# Nanobody mutations against an Enterococcus NTP pyrophosphohydrolase

## The starting design

The starting design is a nanobody that lays its three binding loops (CDRs) and part of its framework against the strands and adjoining loops of an Enterococcus zinc-finger NTP pyrophosphohydrolase, possibly a single domain of it. All structures and effects come from prediction, and real binding may differ.

Target sequence: METRDISYTLNGVTIKVRSCGFLINDEMILVHKKKYDDFYALVGGNVKLGESTEEAIHREFGEELNISIEIKQLIWVVENFYTYDSKKVHEFMFVYLIDSNNELPTETFEMNSNIFSWFSKS

Starting nanobody: EVQLVESGGGVVQPGGSLRLSCAASGSISGINMMAWYRQAPGKQRELVALISIRGYAYSADSVKGRFTISRVNAKDTVYLQMNSLRPEDTALYYCYMVEQRGRRLEFYWGQGTLVTVSS

This is the structural model for those sequences.
Amino acid sequence: METRDISYTLNGVTIKVRSCGFLINDEMILVHKKKYDDFYALVGGNVKLGESTEEAIHREFGEELNISIEIKQLIWVVENFYTYDSKKVHEFMFVYLIDSNNELPTETFEMNSNIFSWFSKS
Amino acid sequence: EVQLVESGGGVVQPGGSLRLSCAASGSISGINMMAWYRQAPGKQRELVALISIRGYAYSADSVKGRFTISRVNAKDTVYLQMNSLRPEDTALYYCYMVEQRGRRLEFYWGQGTLVTVSS
Repeated sequence: METRDISYTLNGVTIKVRSCGFLINDEMILVHKKKYDDFYALVGGNVKLGESTEEAIHREFGEELNISIEIKQLIWVVENFYTYDSKKVHEFMFVYLIDSNNELPTETFEMNSNIFSWFSKS
Repeated sequence: EVQLVESGGGVVQPGGSLRLSCAASGSISGINMMAWYRQAPGKQRELVALISIRGYAYSADSVKGRFTISRVNAKDTVYLQMNSLRPEDTALYYCYMVEQRGRRLEFYWGQGTLVTVSS
């Protein structure tokens, strides 16, 4: 059985739903980027068809970091509009405040083709 | 680039109230979340409260029911109303902002404002 991302294009606009974690350790926020991207984002991913946003955040952290998490609260719903690969994107991001049940490296690390970093203050 | 400036800190007796303000200036996107953190002497900085641009708010258990976060988007300003203050609320209070700019994320900290709760 194949489960597909909520990612559908109509008239040149792609609709996406993402679920992301706001994970804090010692005033720093966990972020990630794909190896060749020039930007960092909150850790998370696309919500799959038939999957809740809460189920998605549990799955994404398990897949990307091999950790389990505790959801504290939905804290931010983002309507995000941008162009990617010459396509307009209309994206809904569900951001959860979370705790990790497992320890994570305190320095920048790579896992599953992503670079994970802790954003420090300026 | 965004700058955050806190104000409203001071000395207050236990049971008293204070209202902190944080004004954001510079090149601010309309897709952000603002928060208050605090750091007591010798302790790590901890999240106190946060609020999204649309008004979804969260407060840490240690301050829930006593502190209320709010924001006025037309002024790019976030407030922390602190009631029933206790000595353990003594800390340097920092304003914090997370912005979503297209696919990228930006973070900003203020300089902090000191709150002292003592008799």

Numbering is sequential along each chain rather than by an antibody scheme. Binder Met33 (CDR1) and Val98 (CDR3) meet target Phe22 and Trp76, while CDR2 follows the target strand from Gln73 to Glu79. CDR3 also reaches the target loop around Tyr40 and the hydrophobic patch at Phe119.

Each candidate is built on, and compared with, the incumbent, the best design so far. Mutations are always in the binder, and the residues they contact are the target's.

## CDR3 and the CDR2 edge

The first candidate changes valine 98 to phenylalanine, arginine 103 to leucine and phenylalanine 107 to methionine, all in CDR3. Val98 touches Phe22 and Trp76; Arg103 touches Phe39, Tyr82 and Tyr84; and Phe107 touches Ile29, Val31 and Phe119. The set is predicted to be deleterious. Phe98 adds Ile29 and Leu42, Leu103 keeps its aromatic neighbours, and Met107 loses Val31. Binder Tyr96 leaves Ile29, perhaps crowded out by the new ring.

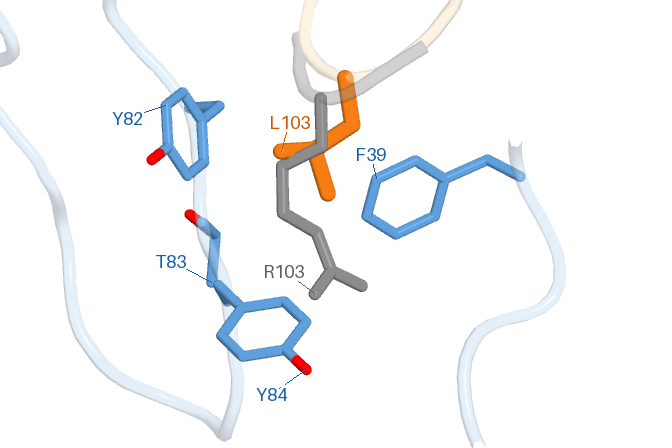
Arginine 103 to leucine beside target Phe39, Tyr82 and Tyr84, with the old side chain gray, the new one orange and target residues blue. In every panel, a dashed line is a polar contact in that particular model; the text follows the consensus of the predictions, so the two can differ.

Alanine 57 to glycine, in CDR2, comes with arginine 103 to lysine and arginine 104 to lysine. Ala57 hydrogen-bonds through its backbone to Gln73, and both arginines rest on Phe39. These mutations are predicted to be deleterious. The contacts persist, leaving the result unexplained, although arginine's flat guanidinium group may suit aromatic rings better than lysine's amine.

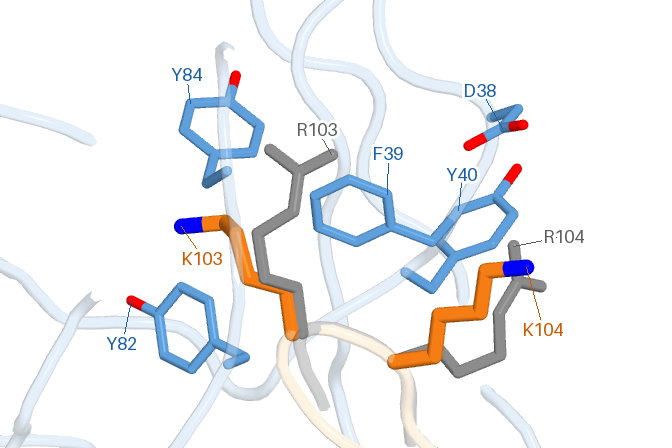
Arginines 103 and 104 to lysine near target Asp38, Phe39, Tyr82 and Tyr84.

Another candidate pairs glutamine 100 to arginine with leucine 105 to valine. Gln100 lies on Met93, while Leu105 touches Ala41 and Leu42 and makes a backbone-to-backbone hydrogen bond with Tyr40. The predicted effect is strongly deleterious, and the model cannot place the nanobody reliably. A charge beside Met93 or a shortened anchor at 105 could be responsible.

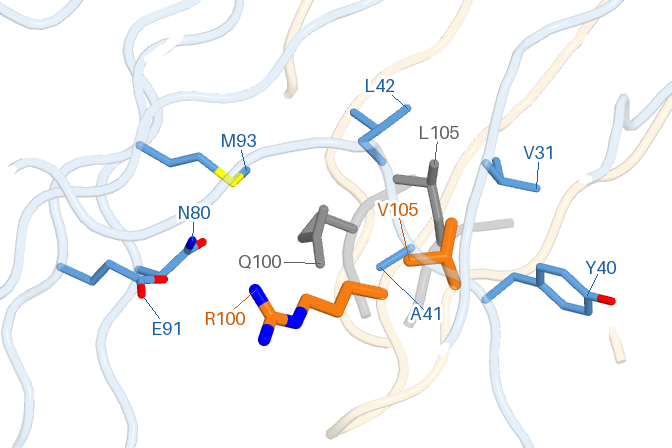
Leucine 105 to valine and glutamine 100 to arginine near target Tyr40, Leu42 and Met93.

In CDR2, leucine 50 to valine, serine 52 to proline and tyrosine 56 to glycine are tried together. Leu50 touches Ile75, Ser52 touches Trp76, and Tyr56 covers Ile75 and Val77. The combination is predicted to be neutral. Val50 has no consistent partner and binder Val98 loses Phe22 and Trp76, but Pro52 stays on Trp76. A new backbone hydrogen bond between Gly56 and Ile75 may offset the lost packing.

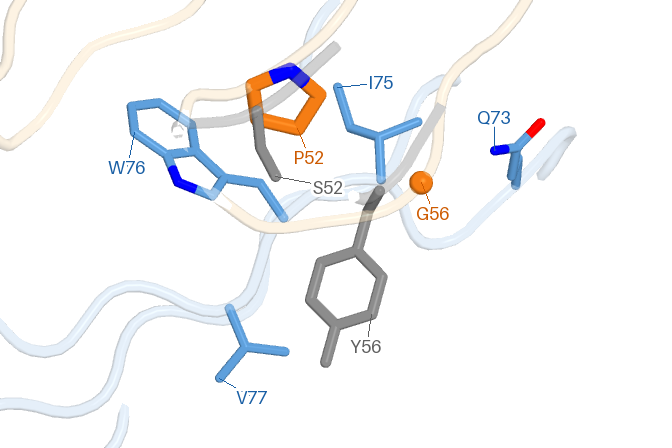
Tyrosine 56 to glycine and serine 52 to proline along target Ile75, Trp76 and Val77.

## The Phe22–Trp76 patch and the CDR3 tip

Methionine 33 to phenylalanine accompanies phenylalanine 107 to asparagine. Met33 spans Phe22, Ile75 and Trp76, and Phe107 sits on the Phe119 patch. This pair is predicted to be neutral. Phe33 keeps the aromatics but loses Ile75, and Asn107 retains only Phe119. Binder Leu50 moves onto Phe22 and binder Leu105 onto Phe119, suggesting that neighbours can compensate.

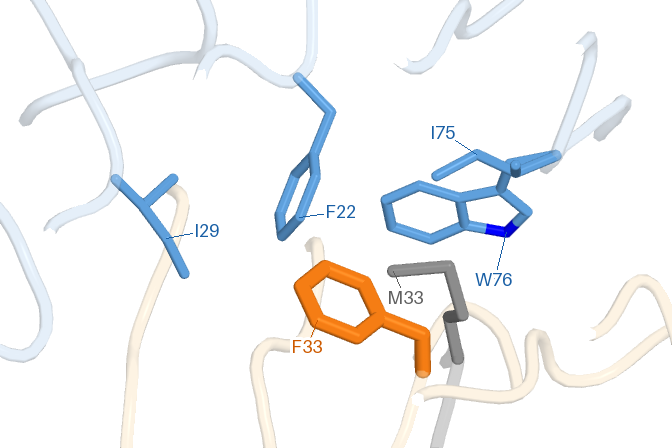
Methionine 33 to phenylalanine among target Phe22, Ile29, Ile75 and Trp76.

The next CDR3 candidate carries tyrosine 96 to phenylalanine, arginine 103 to asparagine and arginine 104 to tryptophan. Tyr96 rests on Ile29, and the arginines engage the aromatic cluster around Phe39. The trio is predicted to be strongly deleterious, with no dependable binding arrangement. Losing the long, charged side chains is a plausible cause, but the mutations cannot be separated.

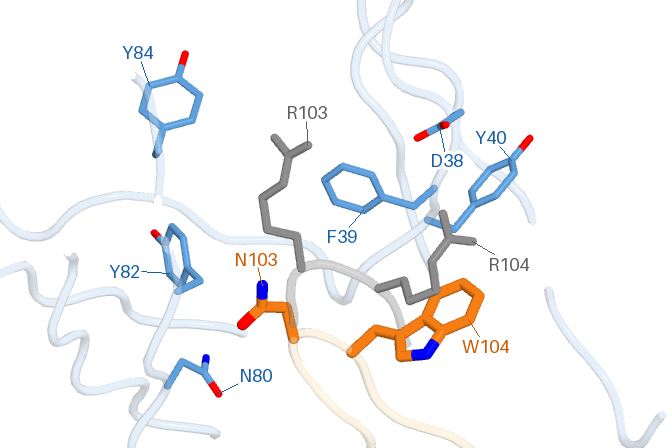
Arginine 103 to asparagine and arginine 104 to tryptophan near target Asp38, Phe39, Tyr82 and Tyr84.

Asparagine 32 to leucine, in CDR1, joins leucine 50 to isoleucine and alanine 57 to leucine. Asn32 grazes Trp76, Leu50 meets Ile75, and Ala57 bonds to Gln73. The outcome is predicted to be deleterious. Leu32 settles on Trp76, but the nanobody shifts, Ile50 only brushes Ile24 and the Gln73 bond disappears. The added packing apparently does not repay a weaker hold by CDR2.

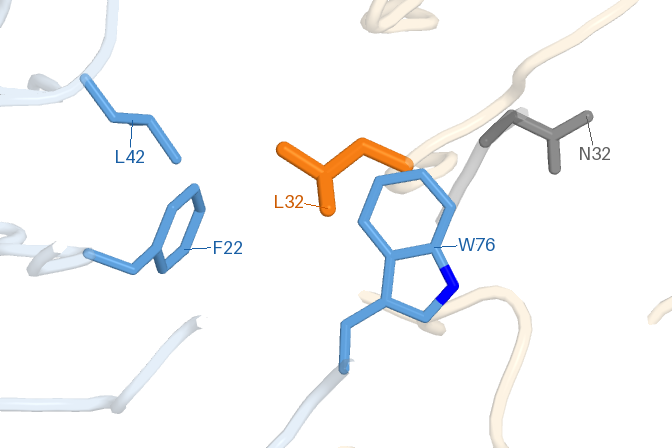
Asparagine 32 to leucine near target Phe22, Leu42 and Trp76.

Glutamine 100 to methionine and glycine 102 to threonine alter the CDR3 tip, where Gln100 touches Met93 and the Gly102 backbone bonds to Asn80. Together they are predicted to be strongly deleterious. Met100 adds Trp76, but Thr102 trades the hydrogen bond for contact with Tyr82. Binder Arg103 leaves Tyr82 and Tyr84 and approaches the like-charged Arg18. The turn may need glycine's backbone freedom.

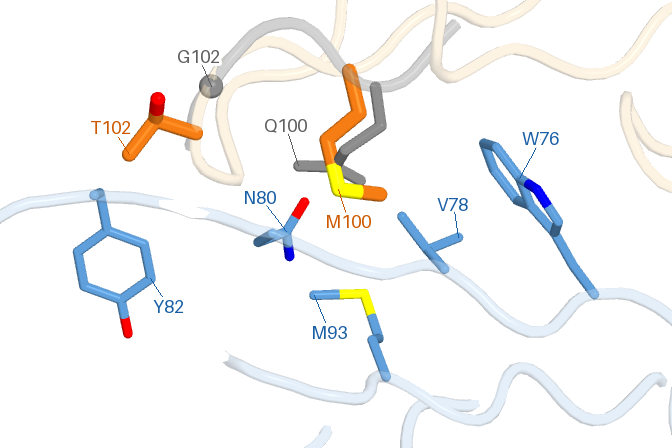
Glutamine 100 to methionine and glycine 102 to threonine near target Trp76, Asn80, Tyr82 and Met93.

## The hydrophobic centre and the Ser120 rim

Leucine 50 to methionine is combined with phenylalanine 107 to glutamate. Leu50 contacts Ile75, and Phe107 contacts Ile29, Val31 and Phe119. The pair is predicted to be beneficial and becomes the incumbent. Met50 reaches Phe22 and Ile24. Glu107 still lies against Phe119 and hydrogen-bonds to the Ser120 backbone, while binder framework Tyr37 gains bonds to Ser120 and the Glu27 backbone. These polar links may outweigh the lost packing and the lost bond from binder Ala57 to Gln73.

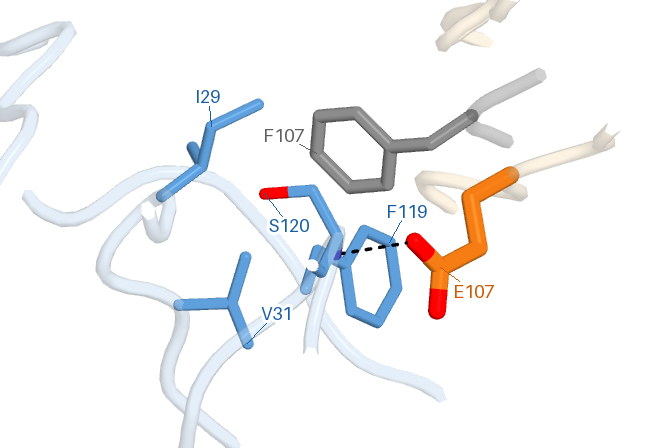
Phenylalanine 107 to glutamate beside target Ile29, Val31, Phe119 and Ser120.

On this background come methionine 33 to leucine and valine 98 to leucine. Met33 touches Phe22, Ile75 and Trp76, and Val98 now touches Phe22 and Phe119. Predicted to be beneficial, both mutations are carried forward. Leu33 keeps Phe22 and Trp76, while Leu98 extends to Trp76, probably filling the space between the rings more fully. Binder framework Gln44 gains hydrogen bonds to Asp26, although binder Glu46 nears the like-charged Glu27.

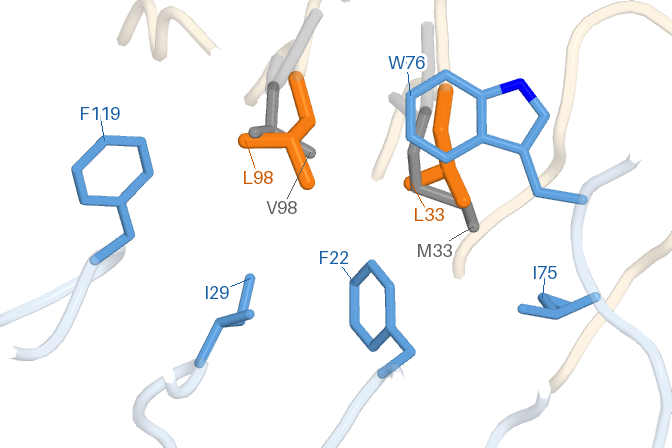
Valine 98 to leucine and methionine 33 to leucine among target Phe22, Trp76 and Phe119.

Leucine 33 to isoleucine, serine 52 to asparagine and leucine 98 to tyrosine follow. All three old residues touch Trp76, the leucines share Phe22, and Ser52 bonds to the Ile75 backbone. The candidate is predicted to be strongly deleterious. Ile33 and Asn52 preserve their contacts, but Tyr98 exchanges Trp76 and Phe119 for Leu42, and binder Gln44 releases Asp26. Like the earlier phenylalanine, a ring at 98 may be too bulky.

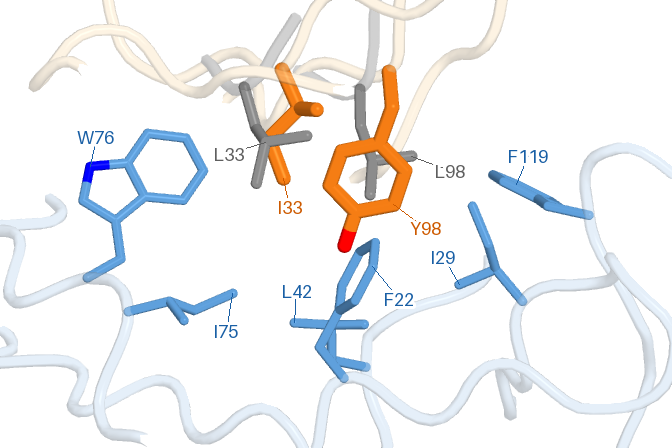
Leucine 98 to tyrosine and leucine 33 to isoleucine near target Phe22, Leu42, Trp76 and Phe119.

Tyrosine 56 to serine is tested with leucine 105 to proline. Tyr56 covers Leu74 through Val77, and Leu105 bonds to Tyr40 while touching Ala41, Leu42, Trp76 and Phe119. The prediction is strongly deleterious, with the complex too uncertain to interpret. Proline is the likelier culprit: it has no backbone amide hydrogen to donate, and an earlier candidate tolerates losing the Tyr56 ring.

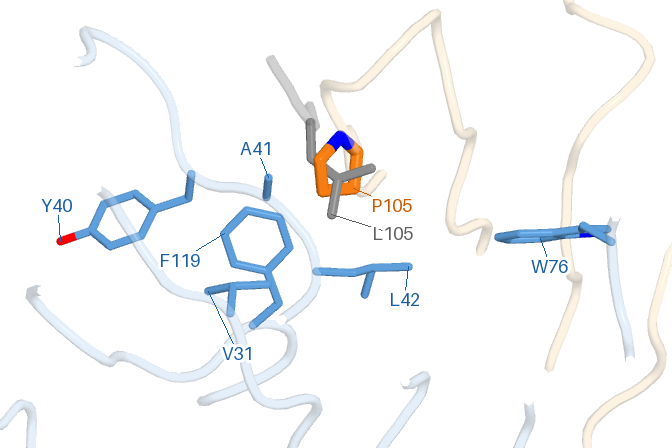
Leucine 105 to proline beside target Tyr40, Ala41, Leu42 and Phe119.

Methionine 50 to leucine is paired with glutamate 107 to asparagine. Met50 now touches Phe22, Ile75 and Leu97, and Glu107 lies on Phe119 and bonds to Ser120. These changes are predicted to be deleterious. Leu50 gives up Leu97, and both Asn107 and binder Tyr37 lack their bonds to Ser120. Asparagine may be too short to reach that backbone.

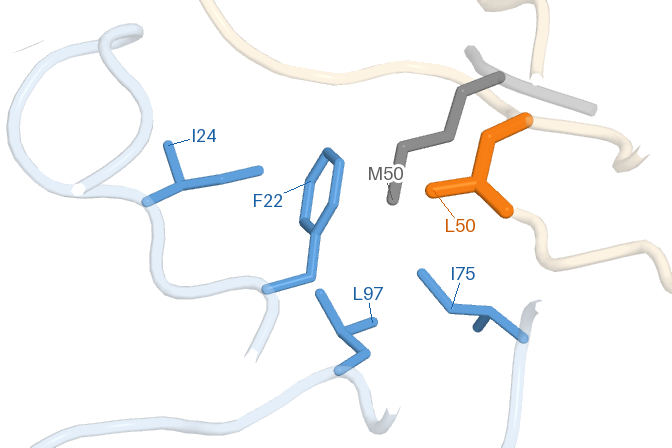
Methionine 50 to leucine among target Phe22, Ile24, Ile75 and Leu97.

## CDR1 and CDR2 along the Lys72–Val77 strand

Methionine 50 to leucine recurs, now with arginine 54 to serine and glutamine 100 to leucine. Met50 has the contacts just described, Gln100 touches Trp76 and Met93, and Arg54, initially salt-bridged to Glu79, has no regular partner. This set is predicted to be beneficial and becomes the incumbent. Ser54 hydrogen-bonds to the Val77 backbone, a plausible source of the gain, while Leu100 only skims Val78, Asn80 and Met93. Leu50 again keeps Phe22 and Ile75, hinting that Asn107 is the previous candidate's liability.

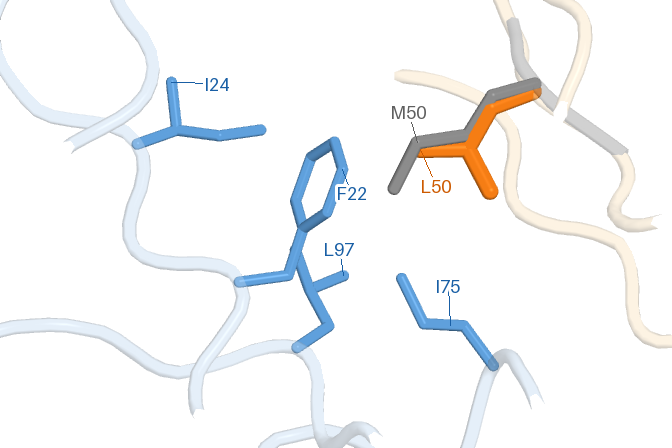
Methionine 50 to leucine near target Phe22, Ile75 and Leu97.

Leucine 33 to valine comes with tyrosine 58 to glutamate. Leu33 sits on Phe22 and Trp76, and Tyr58 bonds to Lys72 while lying against Gln73 and Leu97. The result is predicted to be strongly deleterious. Val33 retains both partners, and Glu58 forms a salt bridge with Lys72 but loses the ring's packing. An ion pair is probably poor compensation for that cover, and the smaller valine may also contribute.

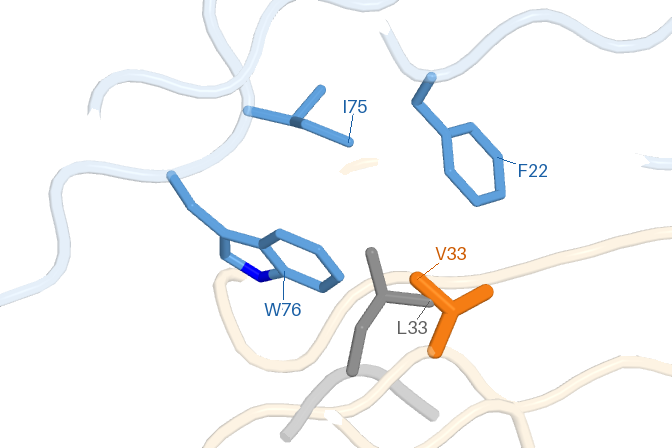
Leucine 33 to valine beside target Phe22, Ile75 and Trp76.

Leucine 33 to threonine, serine 54 to asparagine and tyrosine 58 to leucine revisit those sites and the bond to Val77. They are predicted to be deleterious. Asn54 keeps that bond, but Thr33 makes only glancing contact with Trp76, and Leu58 retains Leu97 alone. Thinner packing at both 33 and 58 is a likely explanation.

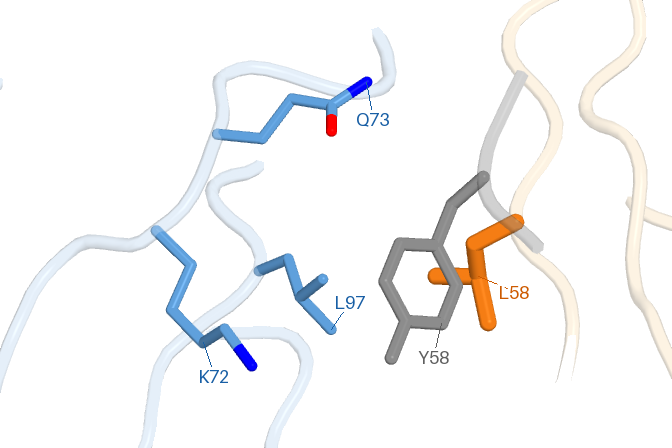
Tyrosine 58 to leucine near target Lys72, Gln73 and Leu97.

Leucine 33 to phenylalanine and serine 54 to arginine replace the residue on Phe22 and Trp76 and the one bonded to Val77. This candidate is predicted to be strongly deleterious. Phe33 keeps both aromatics, whereas Arg54 merely brushes Val77. Since Phe33 appears earlier in a neutral candidate, the lost hydrogen bond is suspect, though the ring may also fit less well beside binder Leu98.

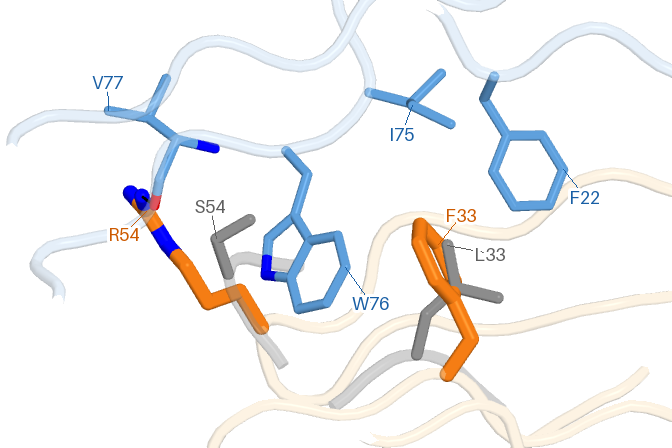
Leucine 33 to phenylalanine and serine 54 to arginine near target Phe22, Trp76 and Val77.

## What the predictions favor

The best design carries methionine 33 to leucine, arginine 54 to serine, valine 98 to leucine, glutamine 100 to leucine and phenylalanine 107 to glutamate, with Leu50 restored. It is predicted to be far better than the start, and its interface is modelled with confidence.

Best design: EVQLVESGGGVVQPGGSLRLSCAASGSISGINLMAWYRQAPGKQRELVALISISGYAYSADSVKGRFTISRVNAKDTVYLQMNSLRPEDTALYYCYMLELRGRRLEEYWGQGTLVTVSS

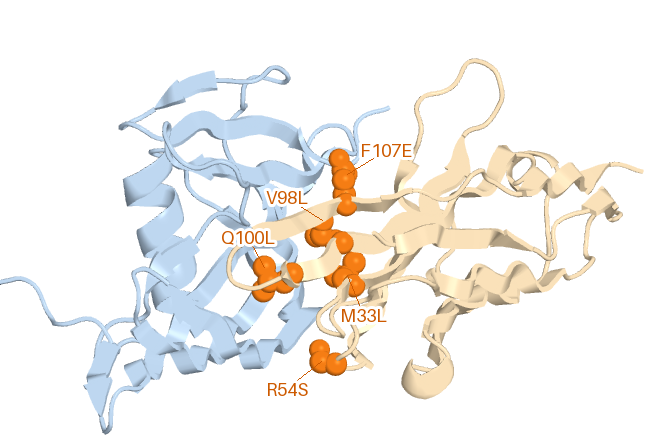
The whole final complex, with the target pale blue, the binder pale orange and side chains that differ from the start as orange spheres.

Because every candidate combines mutations, single-position preferences remain inferences. The predictions favor medium-sized aliphatic side chains over target Phe22, Trp76 and Phe119, notably leucines at binder positions 33, 98 and 105, with leucine or methionine at 50. Around this centre, they favor hydrogen bonds to the target backbone, from binder Ser54 to Val77, Leu105 to Tyr40 and Glu107 to Ser120. They also favor retaining binder Tyr58 against target Lys72, Gln73 and Leu97, glycine at binder position 102, and arginines at 103 and 104 by the target's Phe39 cluster.

The binder changes to avoid are those recurring or prominent in deleterious candidates: rings at 98, beta-branched residues at 33, valine or proline at 105, and replacements of Tyr58, Gly102 or the Arg103–Arg104 pair.